Reshaping an antibody against an actinomycete monooxygenase

The surface this antibody covers runs across several strands and the neighboring helices of a monooxygenase from Actinomycetes, mixing hydrophobic side chains with polar and charged ones. Every structure and outcome here comes from computer prediction, with nothing measured in an assay.

The target sequence: MSVEDTPDASEITFVNRFTVHAEPEEFERVFADTAAFMTRQPGFVQHTLVRHAVKPDSYVNIARWRSEADLQLAVRQPEFQAHAAVLRTVSTSEPNVYRPVQERVSGGDGPGGR

The starting antibody variable domains: VH: QVQLQESGPGLVKPSETLSLTCTVSGFYLGFHDIHWVRQAPGKGLEWLGVIAFFENEKYNTPFTSRLTISVDTSKNQFSLKLSSVTAADTAVYYCAREQDGALAHWGQGTLVTVSS VL: EIVLTQSPDFQSVTPKEKVTITCRASQSVRSFRHWYQQKPDQSPKLLIKHADERVSGIPSRFSGSGSGTDFTLTINSLEAEDAATYYCQQNKLMLVTFGQGTKLEIK

A model of the two together, with the target as the first chain:
Amino acid sequence: MSVEDTPDASEITFVNRFTVHAEPEEFERVFADTAAFMTRQPGFVQHTLVRHAVKPDSYVNIARWRSEADLQLAVRQPEFQAHAAVLRTVSTSEPNVYRPVQERVSGGDGPGGR
Amino acid sequence: QVQLQESGPGLVKPSETLSLTCTVSGFYLGFHDIHWVRQAPGKGLEWLGVIAFFENEKYNTPFTSRLTISVDTSKNQFSLKLSSVTAADTAVYYCAREQDGALAHWGQGTLVTVSS
Amino acid sequence: EIVLTQSPDFQSVTPKEKVTITCRASQSVRSFRHWYQQKPDQSPKLLIKHADERVSGIPSRFSGSGSGTDFTLTINSLEAEDAATYYCQQNKLMLVTFGQGTKLEIK
Repeated sequence: MSVEDTPDASEITFVNRFTVHAEPEEFERVFADTAAFMTRQPGFVQHTLVRHAVKPDSYVNIARWRSEADLQLAVRQPEFQAHAAVLRTVSTSEPNVYRPVQERVSGGDGPGGR
Repeated sequence: QVQLQESGPGLVKPSETLSLTCTVSGFYLGFHDIHWVRQAPGKGLEWLGVIAFFENEKYNTPFTSRLTISVDTSKNQFSLKLSSVTAADTAVYYCAREQDGALAHWGQGTLVTVSS
Repeated sequence: EIVLTQSPDFQSVTPKEKVTITCRASQSVRSFRHWYQQKPDQSPKLLIKHADERVSGIPSRFSGSGSGTDFTLTINSLEAEDAATYYCQQNKLMLVTFGQGTKLEIK
């Protein structure tokens, strides 16, 4: 496996930084409902929601999608819009779209069927 | 740099539709909230509405029947249409970009006069 | 709808003095609260977001505080360039309102 592989040219990384204005547990619960919808959408690859190591009101969602068009179709659905409305009652955010230019994973050193 | 620029007619006749465009640059359009705010001469700021990154619009209650906000991402443009205008709609109109819940970037504003 | 009431509406001030502007919301807005400065013939400029977070590039003489229904903007050691109109704003539930404004003038 090459560590120099270039990601798919149409793939995007969606990064959304949240400032949470409610209890962290309430935000995480509301976010989980949104994530459950998004993980079933065409083009979703993966996401990780992280909390700042020190600031309990600061979170980042890092999500990969096969294309920007797939993400746009998902966020235009009425079900997503309902989830987004609930998220806005407990947080504010700053979304951005990135294109991956490098990706590394730790090499597998398992024996593969040995 | 983030830039927003309002444009449109300076003069609109009563009962007609006011149409404005906000041309933007310096940020990724499809995922940001753009607000419209106006200010009548000598008066305070009045929020008109927002179009969210998922293209869901919200309007201030007095304007729900007359106001339309839209986006054309291929042209980097946000639009406002306000129908059936009167002299009370004379104001400087601003577009503003929301960042982390606050209106962090504002256009220079454009004056629209409604004259009978 | 959440109504924001600022106090005072107008204040004539002397340079170097401390100025406090208050904003009262008709119901709690948590930290969904912001302050703007607007000079004559200019667009509003964001000063403070989330009640107490000064935006990058804003002088340290500006500070914000408060919670629930009441919040304040404080200018320590006012400068002549601070003559402007100041607005509070809330955006709880994605609906935005502004206070009526507070005009500061230099004596």

Antibody residues carry H: for the heavy chain or L: for the light, numbered sequentially along each chain, while target residues have no prefix. Each variant is compared with the parent sequence, the best design so far.

What happens with proline in place of H:Asp100 and isoleucine in place of L:Phe32? The aspartate hydrogen-bonds to Thr19 and Thr92 and pairs backbones with Ser93, while the phenylalanine rests against His21 and Thr92. The variant is computed to be strongly unfavorable, with no reliable placement on the target. Proline lacks a backbone NH and may disrupt the pairing, though either edit could be responsible.

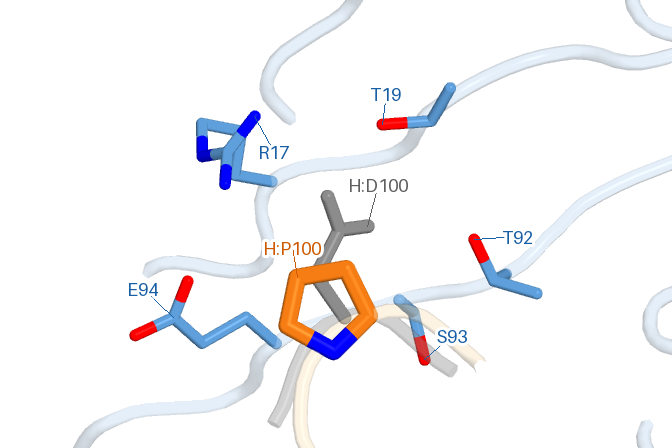
Proline in place of H:Asp100 near Thr19, Thr92 and Ser93, with the old side chain gray, the new one orange and target residues blue. Only one of the repeated predictions is pictured each time, with dashes for its possible hydrogen bonds; some don't hold up in repeat predictions, and the text doesn't count them.

What about tyrosine in place of H:Phe31, which lies against Phe14, Leu71, Pro95 and Val97? The computed effect is neutral, and the edit is set aside. Tyrosine hydrogen-bonds to Glu68 and Gln72 but leaves Pro95, so gains and losses may cancel.

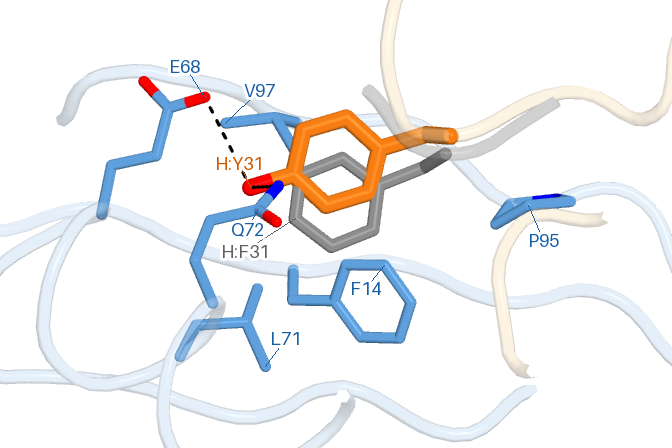
Tyrosine in place of H:Phe31, with Phe14, Glu68, Gln72 and Pro95.

How does leucine fare in place of H:Asp100, the partner of Thr19, Thr92 and Ser93, alongside tyrosine in place of L:Met94, which touches Arg88? This pair is computed to be unfavorable. Its modelled position is uncertain, but leucine's inability to form side-chain hydrogen bonds may contribute.

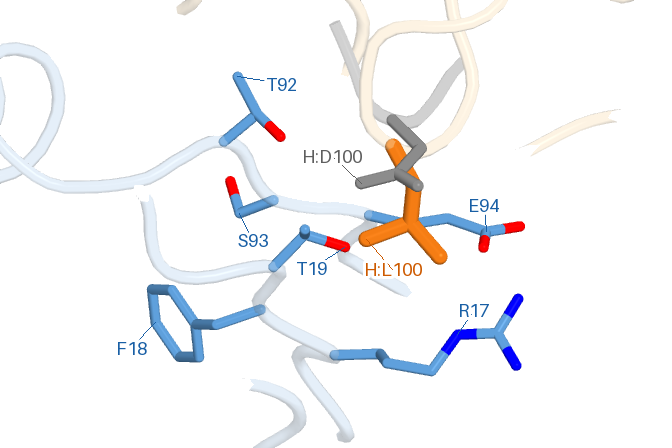
Leucine in place of H:Asp100, with Thr19, Thr92 and Ser93.

What follows from serine in place of H:Tyr28 and tyrosine in place of L:His50? H:Tyr28 hydrogen-bonds to Glu68 and touches Val97, while the histidine meets Thr19 and His21. The computed result is unfavorable. No dependable arrangement emerges, so contacts cannot explain it.

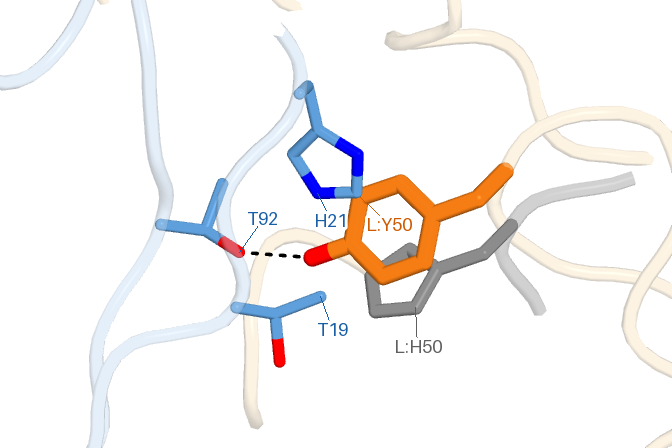
Tyrosine in place of L:His50, with Thr19 and His21.

And isoleucine in place of H:Asp100, with alanine in place of H:Gly101? The aspartate bonds to Thr19, Thr92 and Ser93, while the glycine only grazes Thr92 and Ser93. This variant is computed to be strongly unfavorable, and its docking is unresolved. Lost polar bonds or reduced loop flexibility could be the cause.

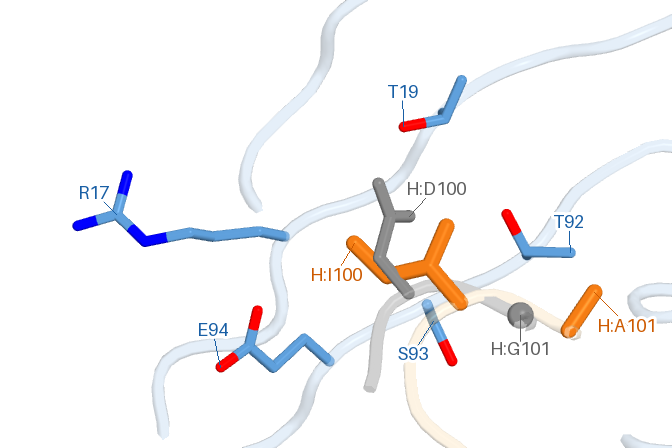
Isoleucine in place of H:Asp100 and alanine in place of H:Gly101, with Thr19, Thr92 and Ser93.

What if tyrosine goes in place of both H:Phe31 and H:Phe54? The former sits against Phe14, Leu71, Pro95 and Val97, the latter against Val75, Phe80, Gln81 and Ala84. The combination is computed to be favorable and becomes the parent sequence. H:Tyr31 hydrogen-bonds to Glu68 and Gln72, and H:Tyr54 keeps most of its helix packing while hydrogen-bonding to Arg88. Since H:Tyr31 alone is neutral, the gain probably comes from H:Tyr54 or from their cooperation.

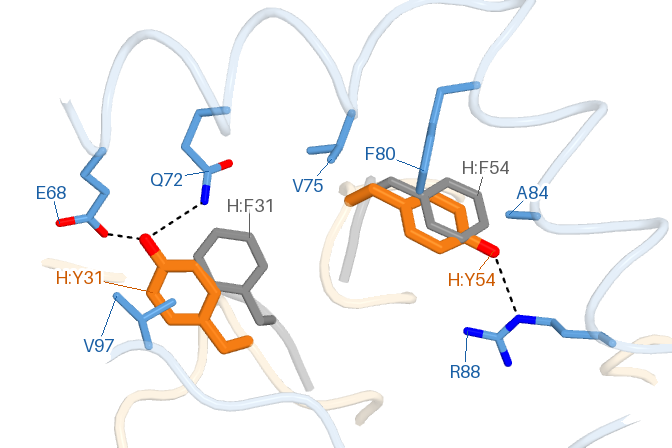
Tyrosines in place of H:Phe31 and H:Phe54, with Glu68, Gln72, Phe80 and Arg88.

What does leucine do in place of H:Tyr31, which bonds to Glu68 and Gln72 and leans on Leu71 and Val97? It is computed to be unfavorable. Leucine merely brushes Pro95 and Val97, and H:Tyr54 loses hold of Arg88. The site seems to suit an aromatic ring better than a smaller, branched hydrophobic group.

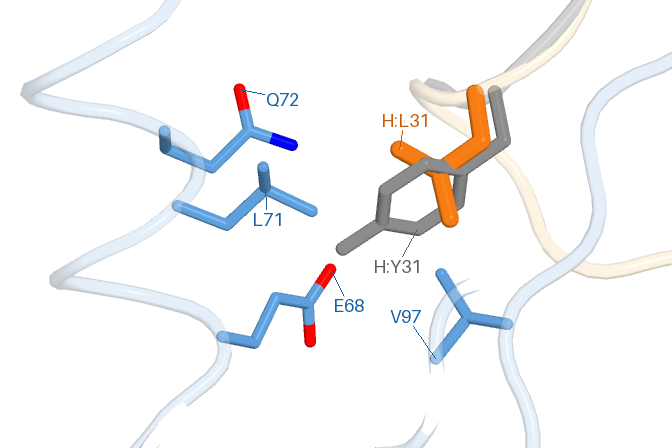
Leucine in place of H:Tyr31, with Glu68, Leu71, Gln72 and Val97.

How about phenylalanine in place of H:Ala52, which scarcely reaches Arg88? Computed to be favorable, this edit joins the parent sequence. The ring takes over packing against Arg88 from H:Tyr54, and L:Met94 gains contact with Ala85. It probably fills space beside the arginine, whose long chain and flat charged end suit aromatic neighbors.

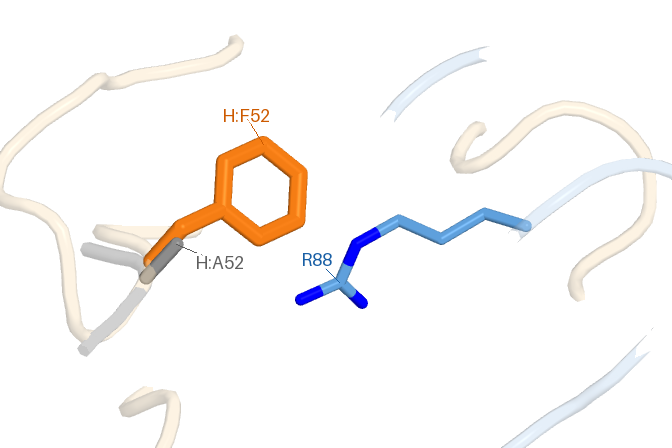
Phenylalanine in place of H:Ala52, with Arg88.

What comes of glutamate in place of H:Asp33, which forms a salt bridge with Arg88, and phenylalanine in place of L:Ser31, which hydrogen-bonds to His21? Together they are computed to be strongly unfavorable. The bridge survives, the His21 bond gives way to packing, and L:Met94 leaves Ala85. The lost bond or the added bulk at either position may be to blame.

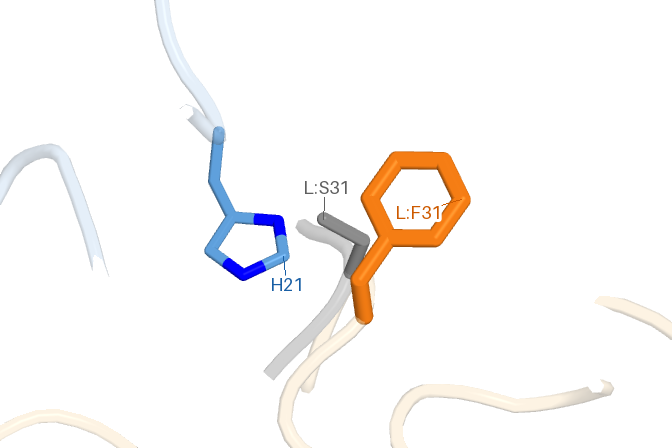
Phenylalanine in place of L:Ser31, with His21.

What of glutamine in place of L:Ser31 and threonine in place of L:His50? The serine bonds to His21, and the histidine lies against Thr19 and His21. The computed effect is unfavorable. Glutamine touches His21 without the hydrogen bond and threonine hardly reaches the target, suggesting a looser fit here.

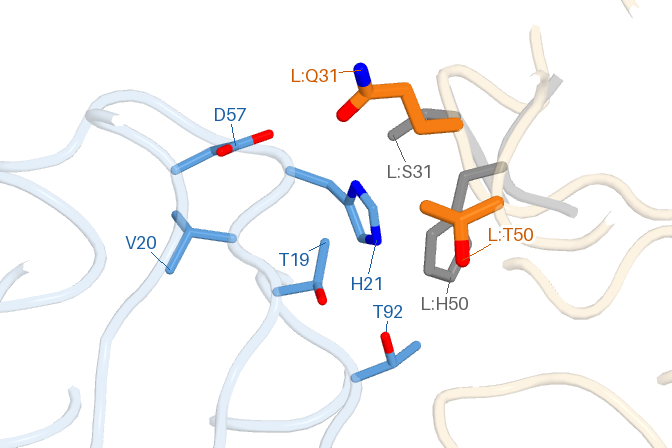
Glutamine in place of L:Ser31 and threonine in place of L:His50, with Thr19 and His21.

Where do we land with tyrosine in place of H:Asp100, bonded to Thr19, Thr92 and Ser93, and glutamine in place of L:Phe32, resting on His21 and Thr92? The variant is computed to be unfavorable. Tyrosine bonds to Arg17 and keeps a backbone bond to Thr92, but loses the Thr19 bond and the Ser93 pairing. Glutamine retains only His21, which L:His50 releases. The new contacts apparently do not repay these losses.

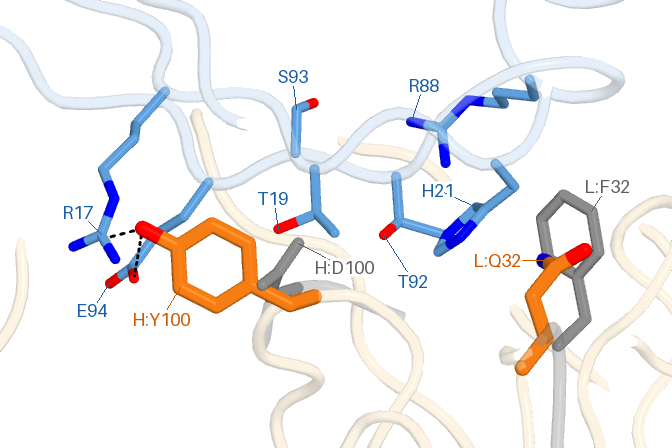
Tyrosine in place of H:Asp100 and glutamine in place of L:Phe32, with Arg17, Thr19, His21 and Thr92.

What happens with tyrosine in place of H:Phe53, which only skims Arg88? The edit is computed to be neutral and is not kept. Tyrosine makes only glancing contacts, so its hydroxyl presumably finds no useful partner.

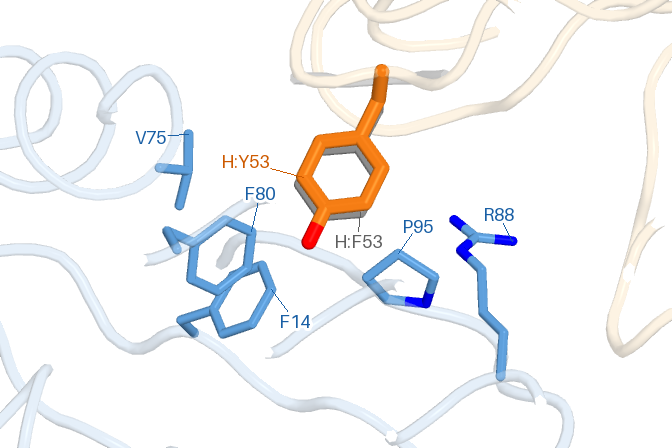
Tyrosine in place of H:Phe53, with Phe14, Phe80, Arg88 and Pro95.

And valine in place of H:Tyr54, with tyrosine in place of L:Arg30? H:Tyr54 covers Val75, Phe80, Gln81 and Ala84 and bonds to Arg88, while the light-chain arginine just grazes His21, Ala22 and Thr89. The pair is computed to be unfavorable. Valine only brushes Arg76, and the new tyrosine finds no lasting contact. Uncovering the helical patch is the likelier cause.

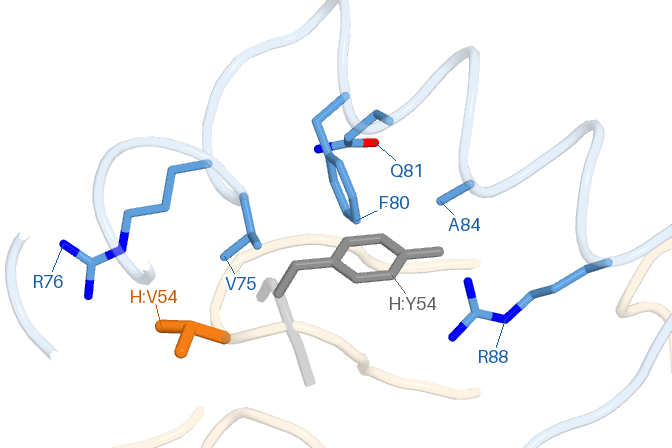
Valine in place of H:Tyr54, with Val75, Phe80, Gln81 and Arg88.

What if arginine goes in place of both H:Tyr28 and H:His32? The tyrosine bonds to Glu68 and touches Val97, while the histidine now hardly meets Pro95 and Asn96. This variant is computed to be favorable, and both edits enter the parent sequence. H:Arg28 forms a salt bridge with Glu68. H:Arg32 forms one with Glu94 and hydrogen-bonds to Asn96 and the Pro95 backbone. Matching these acidic residues plausibly outweighs H:Tyr31 leaving Leu71, though neither arginine is tested alone.

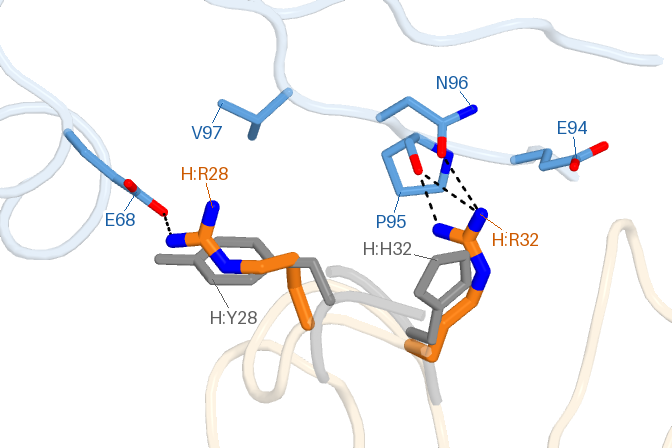
Arginines in place of H:Tyr28 and H:His32, with Glu68, Glu94, Pro95 and Asn96.

How do glutamine in place of H:Phe53, now resting on Val75, and alanine in place of L:Met94, against Ala85 and Arg88, fare together? They are computed to be strongly unfavorable. Glutamine scarcely reaches Gln72, alanine keeps only Arg88, and the antibody shifts, breaking the bonds from H:Arg28 and H:Tyr31 to Glu68. One or both of the old hydrophobic side chains may help set its orientation.

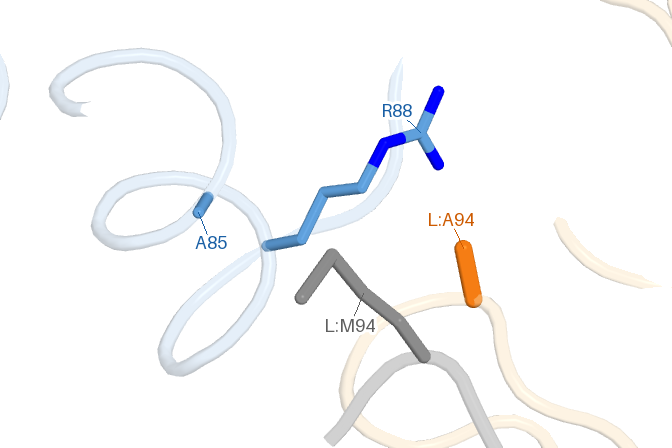
Alanine in place of L:Met94, with Ala85 and Arg88.

What about phenylalanine in place of H:Gly30, which grazes Gln72, and leucine in place of L:Phe32, which covers His21 and Thr92? The computed outcome is neutral, so the parent sequence stands. The new ring lies along Gln72, Val75 and Arg76, but leucine misses Thr92 and L:Ser31 loses its His21 bond. These changes may offset each other.

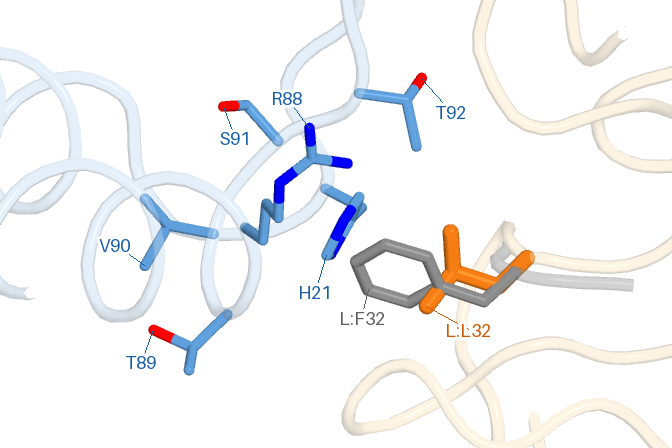
Leucine in place of L:Phe32, with His21 and Thr92.

What does aspartate do in place of H:Phe53, the ring against Val75? It is computed to be strongly unfavorable. Aspartate forms a salt bridge with Arg88, yet H:Arg32 loses its bridge to Glu94, H:Tyr31 its bond to Gln72, and H:Tyr54 its contact with Phe80. A charge here seems to disturb its neighbors at a cost greater than the new bridge is worth.

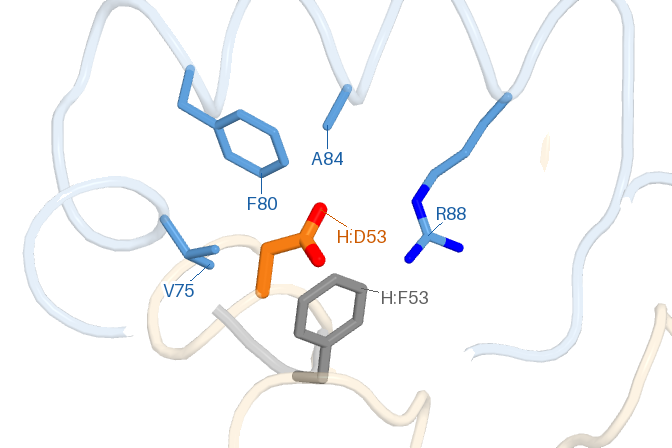
Aspartate in place of H:Phe53, with Val75, Phe80 and Arg88.

The best design overall carries H:Arg28, H:Tyr31, H:Arg32, H:Phe52 and H:Tyr54, with the light chain unchanged. It is computed to be far more favorable than the start, with moderate confidence in the predicted interface.

Its sequences: VH: QVQLQESGPGLVKPSETLSLTCTVSGFRLGYRDIHWVRQAPGKGLEWLGVIFFYENEKYNTPFTSRLTISVDTSKNQFSLKLSSVTAADTAVYYCAREQDGALAHWGQGTLVTVSS VL: EIVLTQSPDFQSVTPKEKVTITCRASQSVRSFRHWYQQKPDQSPKLLIKHADERVSGIPSRFSGSGSGTDFTLTINSLEAEDAATYYCQQNKLMLVTFGQGTKLEIK

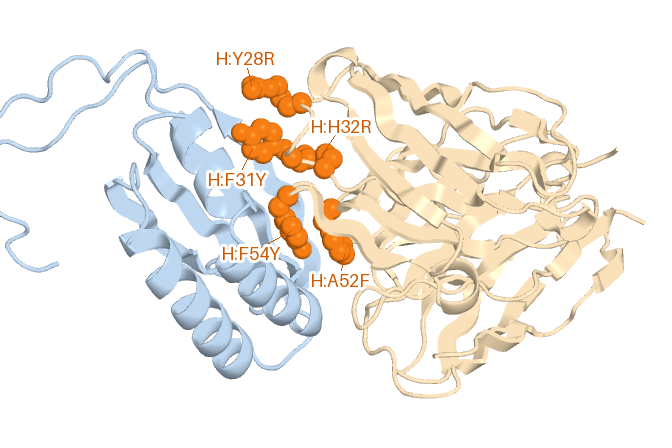
The final complex, with the target pale blue, the antibody pale orange and side chains that differ from the start as orange spheres.

What, then, does this target want? The predictions favor arginines at H:28 and H:32, taken as a pair, facing Glu68 and Glu94. They favor an aromatic ring at H:31 near Phe14 and Val97, another at H:53 beside Val75, and tyrosine at H:54 across the helical patch. Around Arg88, they favor phenylalanine at H:52 alongside the existing H:Asp33 and L:Met94.

They also favor keeping aspartate at H:100 for Thr19, Thr92 and Ser93, and keeping the small polar L:Ser31 and the rings of L:Phe32 and L:His50 around His21. That evidence comes only from paired edits, one of which tolerates leucine at L:32. The changes to avoid are proline or bulky hydrophobic residues at H:100, small aliphatic replacements for the rings at H:31 and probably H:54, and a negative charge at H:53, even when it offers a salt bridge.